# Side-chain swaps in a minibinder against a Gfo/Idh/MocA-like protein

The target was a Gfo/Idh/MocA-like oxidoreductase N-terminal domain-containing protein, of which this sequence may be one domain: MKCSLVSFGQIEIDGRRFDHDVVIEKGRIRRRKKGPSKKQRAAYGHTPLTPDEAVPWSAPLLIVGTGASGQLPITDELYRAAAKRRVEVVARPTAEACELLAAADRKSVAAILHVTC

The starting design was a 67-residue minibinder: QSLAYRMHEGMVRYIQKMVDRGAKPSKRLKELIERFKRNGPSPELYRQRTAELMELRRANPDKIPDQ

The site included target strand residues L5, V6 and S7, the adjoining F8, and loops bearing H20, H46, S69 and C117. The binder met this surface with helices 1 and 3 and its C-terminal loop. All structures and outcomes were computed, so rankings reflect predicted interfaces rather than experiments.

Each mutant was compared with its parent, the best design up to that point. Residues belong to the binder unless marked as the target's.

## 1. G10L and Y46F

The mutant combining G10L in helix 1 with Y46F in helix 3 ranked far lower than the parent and was discarded. G10 had grazed target F8, and Y46 had hydrogen-bonded to target S69. The mutant could not be placed reliably on the target. Leucine may have crowded a close approach, but its effect was not separated from the loss of the tyrosine hydroxyl.

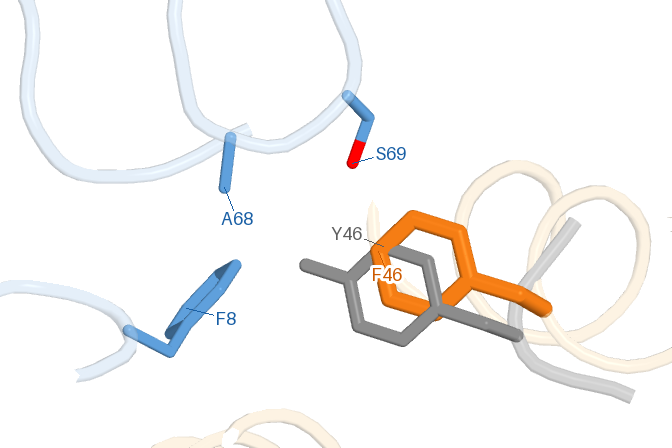
Y46F near target F8, A68 and S69, with the old side chain in gray, the new one in orange and target residues in blue. Here and below, any dashes link polar atoms that lie close in one sampled model; only those that persist from model to model count as bonds in the text.

## 2. A59K

A59K, in helix 3, left the ranking about level, and the parent was retained. Neither alanine nor lysine made a lasting target contact, consistent with a position outside the interface. A hydrogen bond from the P61 backbone to target R41 disappeared without evident cost.

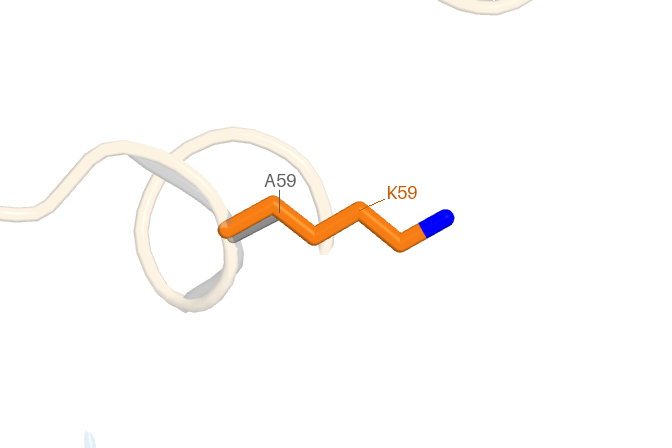
A59K, with no target residue near enough to draw.

## 3. G10I

On its own, G10I ranked far lower and was dropped. Glycine had lain just within reach of target F8, whereas isoleucine left the binding arrangement uncertain. Helix 1 probably passed too close to the target here to accommodate a branched side chain.

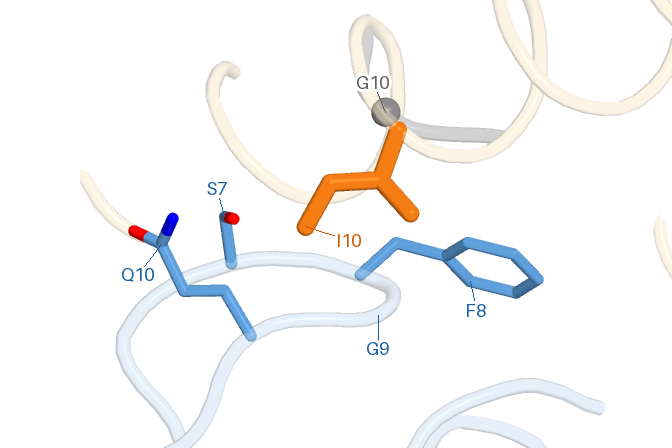
G10I overlaid on the parent's pose, beside target S7, F8, G9 and Q10.

## 4. T50E and Q67N

With T50E in helix 3 and Q67N at the C-terminus, the mutant ranked higher and became the parent. E50 kept threonine's hydrogen bond and packing with target S69, but not its packing with target Q71. Q67 had contacted target H20 and T116; the shorter N67 instead hydrogen-bonded to the backbone of target D19 and paired its own backbone with that of target D21.

Elsewhere, the R6 backbone gained a hydrogen bond to target S7, while M7 lost target A68 and Y46 lost its bond to target S69. Either swap could have produced the improvement.

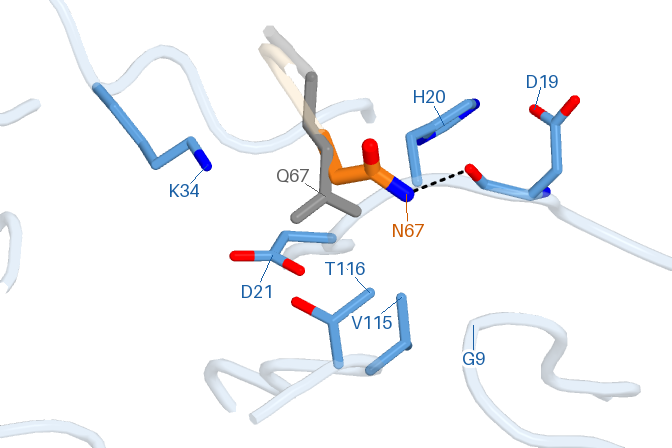
Q67N among target residues including D19, H20, D21 and T116.

## 5. Y14I and M54I

Pairing Y14I in helix 1 with M54I in helix 3 sent the ranking far lower, so neither was kept. Y14 had spanned target F8, T116 and C117, of which isoleucine reached only F8. Position 54 moved from target C117 to target Q71. R57 also lost target C117, and N67 its backbone pairing. These losses may have outweighed new packing of L53 against target F8 and P61 against target R41.

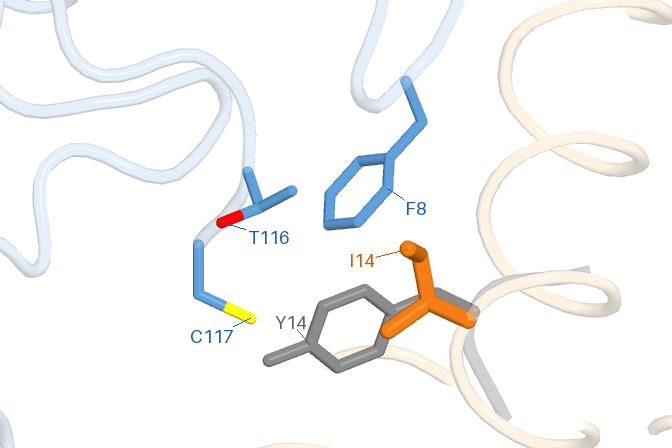
Y14I beside target F8, T116 and C117.

## 6. G10N and R57W

The G10N and R57W mutant ranked far lower and was set aside. In the parent, G10 had skimmed target S7 and F8, while R57 in helix 3 had hydrogen-bonded to target H46 and rested against target C117. No dependable pose emerged for the mutant. Crowding at position 10 would fit all three replacements of glycine, though the bulky tryptophan may have contributed.

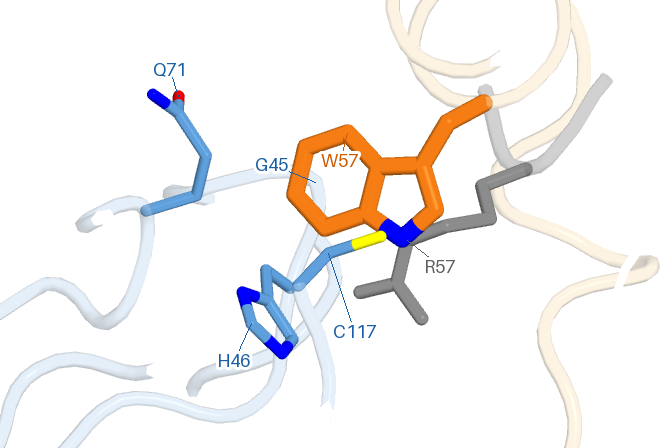
R57W near target G45, H46, Q71 and C117.

## 7. R6I and R13M

Two helix 1 swaps, R6I and R13M, together ranked far lower, leaving the parent in place. R6 had hydrogen-bonded to target S7 and the backbone of target V6, while R13 had only brushed target S7. The mutant's placement was unresolved. Losing arginine's hydrogen bonding along the target strand was a plausible cause, but neither swap was tested alone.

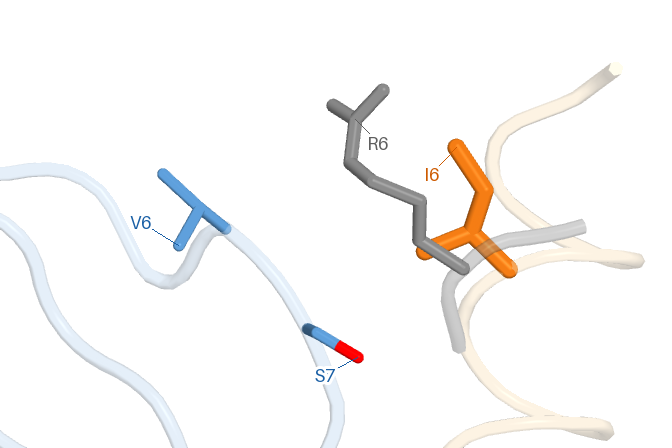
R6I beside target V6 and S7.

## 8. M11S

M11S, in helix 1, ranked lower and was not retained. Serine still touched target F8, as methionine had, but the R6 backbone lost its bond to target S7. A small polar side chain probably covered the aromatic ring less well than a long nonpolar one.

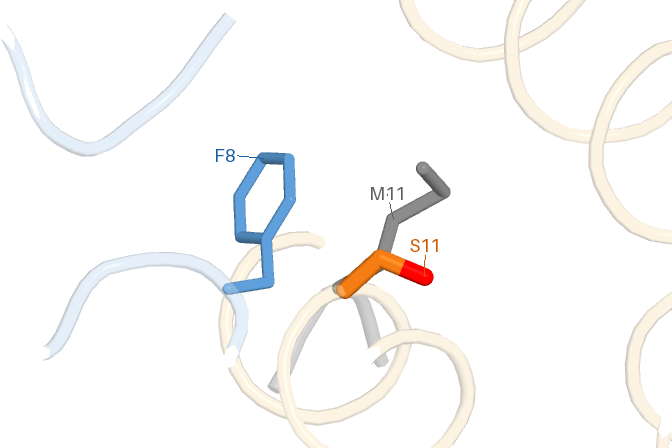
M11S beside target F8.

## 9. L3Y and Y14I

Combining L3Y and Y14I in helix 1 moved the design higher, and both were carried forward. L3 had packed against target V6, whereas Y3 only grazed target L5 and A95. I14 kept target F8 but gave up target T116 and C117.

The binder shifted: E50 gained a hydrogen bond to target Q71 and traded packing on target S69 for target C117, while L53 reached target F8. Hydrogen bonds from R6 to target S7 and R57 to target H46 were lost. Because Y14I also appeared in mutant 5, the gain may have depended on its partner swap and the altered pose.

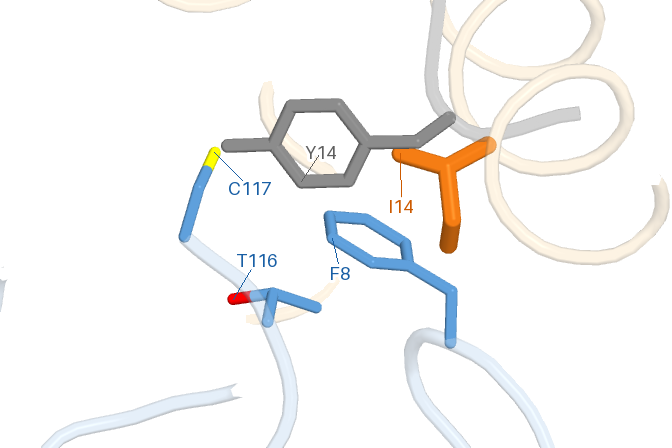
Y14I with target F8, T116 and C117.

## 10. R57K and N67L

R57K with N67L ranked far lower, and the parent stood. K57 exchanged arginine's packing against target C117 for a backbone hydrogen bond to target R41. N67, by then bonded to target K38 and R41, gave way to a leucine that lay against target H20 and bonded through its backbone to target K34. Neighboring D66 lost target H20 and D21, suggesting that a rearranged tail contributed to the decline.

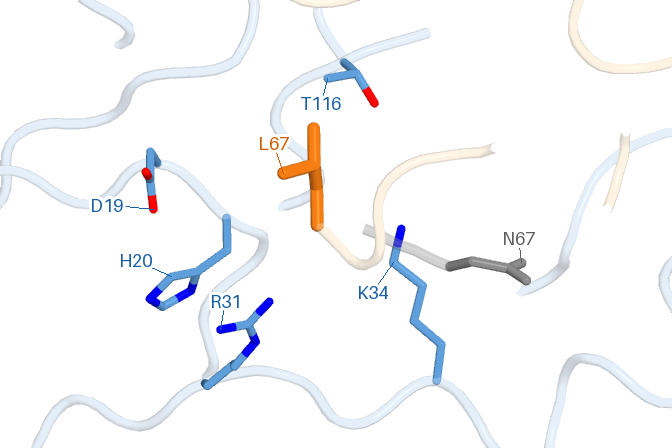
N67L, with the parent overlaid on the mutant's pose, near target D19, H20, R31, K34 and T116.

## 11. Y5E

The ranking fell far lower with Y5E, which was rejected. Neither residue at this helix 1 position held a steady target contact, yet the tail lost hydrogen bonds to target K34, K38 and R41. Contacts at the swapped position did not explain the result.

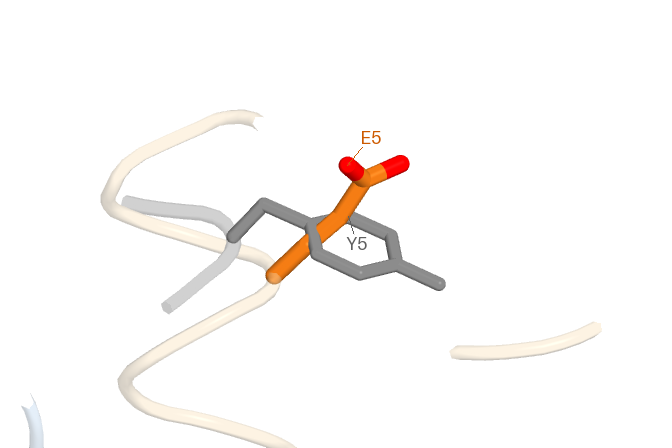
Y5E, with no target residue within drawing distance.

## 12. R57M

R57M ranked higher and supplied the next parent. Methionine preserved arginine's packing against target C117, and M54 gained target Q71, although N67 lost its bonds to target K38 and R41. Since R57 no longer hydrogen-bonded to target H46, an uncharged, flexible chain may have suited the remaining packing role better.

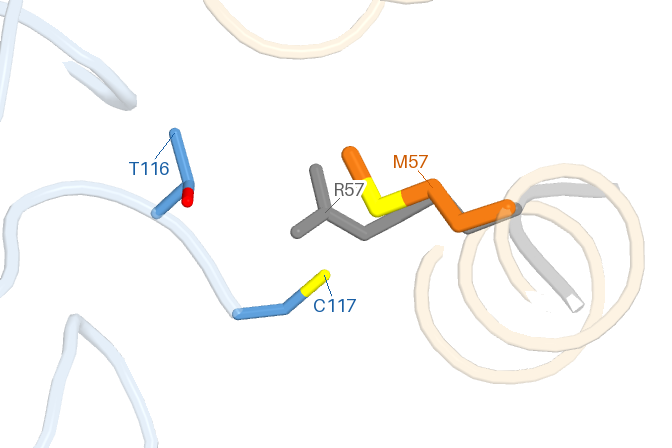
R57M beside target T116 and C117.

## 13. Y46H and L53Y

The helix 3 pair Y46H and L53Y ranked far lower and went no further. Histidine hydrogen-bonded to target S69, which Y46 had only skimmed, and Y53 retained leucine's contacts with target F8 and C117. However, E50 lost its bond to target Q71, and M57 left target C117. The larger ring at 53 may have displaced the helix, though the histidine could also have been responsible.

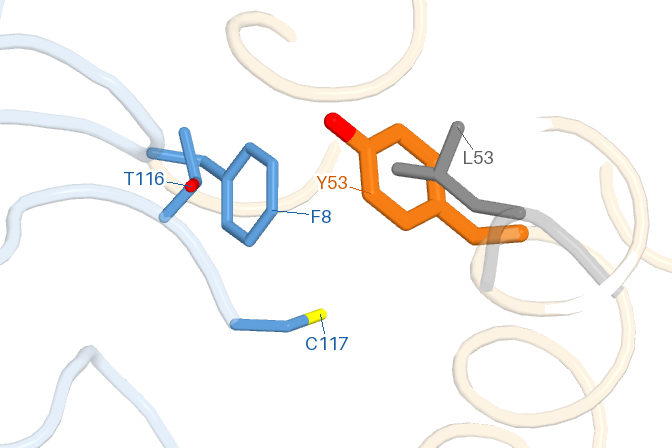
L53Y near target F8, T116 and C117.

## 14. Y46F

Tested alone, Y46F ranked higher and was adopted. Tyrosine had made only glancing contact with target F8, A68 and S69, whereas phenylalanine settled against target F8 and A68. Hydrogen bonds also formed from the R6 backbone to target S7 and from N67 to target K38. Removing the hydroxyl apparently suited this nonpolar patch. That pointed to G10L as the liability in mutant 1, although the parents differed.

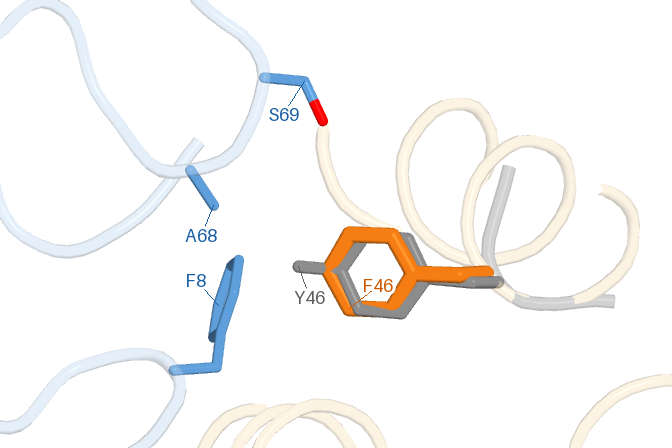
Y46F beside target F8, A68 and S69.

## 15. R13A and E50T

R13A, together with the reversion E50T, ranked lower and was not kept. In this parent, R13 hydrogen-bonded to the backbone of target F8 and lay against target Q10; alanine did neither. Threonine preserved glutamate's contacts with target S69 and C117, while R6 lost its bond to target S7. The contacts implicated R13A more than E50T, without isolating it.

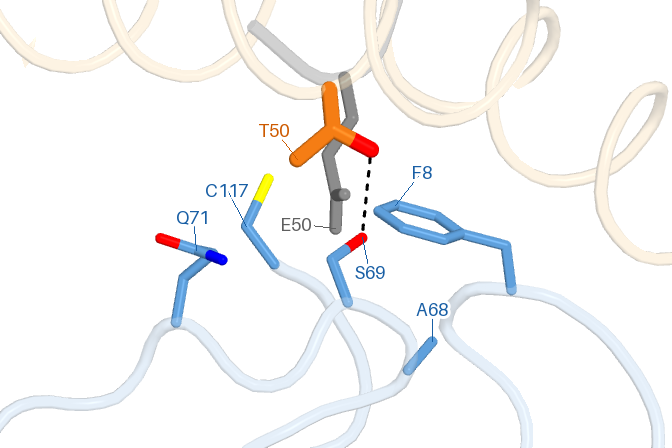
E50T among target F8, A68, S69, Q71 and C117.

## 16. R13A and I14Y

A mutant carrying R13A and the reversion I14Y ranked lower, leaving the parent unchanged. Tyrosine kept isoleucine's contact with target F8 and added target T116, but the R13 contacts and the R6 bond to target S7 again vanished. The losses shared with mutant 15 supported a role for R13, though both mutants carried a second swap.

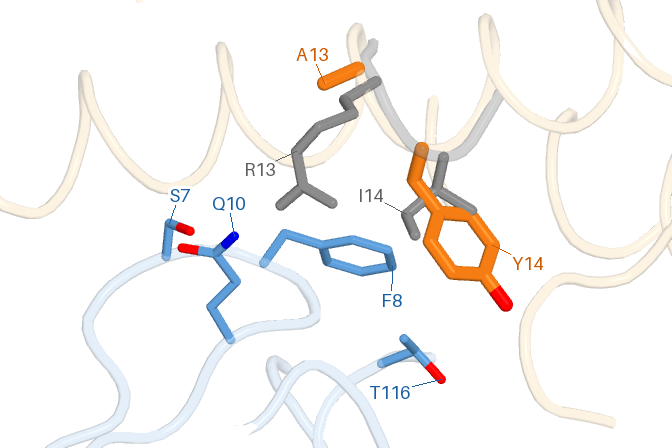
I14Y and R13A near target S7, F8, Q10 and T116.

## 17. M11F and D66R

M11F with D66R ranked far lower and was discarded. F11 still met target F8, but F46 lost that contact and M57 lost target C117. In the tail, D66 had formed salt bridges with target R31 and K34, packed against target H20 and bonded to the backbone of target D21. Arginine merely grazed target R31. Charge reversal beside basic residues was a likely cause, possibly compounded by crowding from F11.

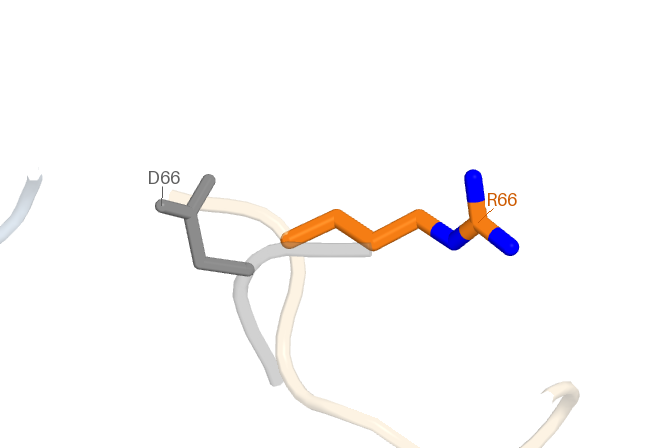
D66R, with the parent overlaid on the mutant's pose and no target residue close enough to draw.

## The final design and the target's preferences

Mutant 14 was the best design overall, carrying L3Y, Y14I, Y46F, T50E, R57M and Q67N. It ranked far higher than the start, and its interface was predicted with confidence.

Final sequence: QSYAYRMHEGMVRIIQKMVDRGAKPSKRLKELIERFKRNGPSPELFRQREAELMELMRANPDKIPDN

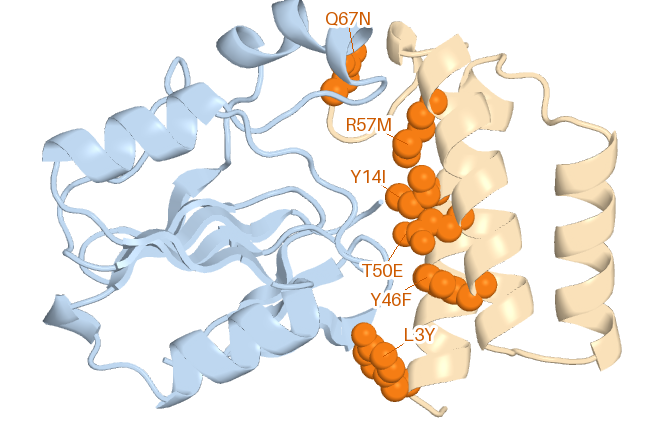
The final complex, with the target in pale blue, the binder in pale orange and side chains that differ from the start as orange spheres.

The predictions favored nonpolar cover of target F8 by M7, M11, I14, F46 and L53, continuing over target C117 through L53, M54 and M57. Single swaps supported methionine over serine at 11, phenylalanine over tyrosine at 46 and methionine over arginine at 57.

Around this core, they favored polar anchors: arginines at 6 and 13 for the target backbone, a hydrogen-bonding residue at 50 for target S69, and an acidic residue at 66 for target R31 and K34, despite the like charge of nearby target D21.

The clearest changes to avoid were added bulk at G10 and, for unexplained reasons, glutamate at 5. Paired swaps argued less directly against removing either arginine anchor, placing a positive charge at 66 or leucine at 67, and introducing aromatic rings at 11 or 53.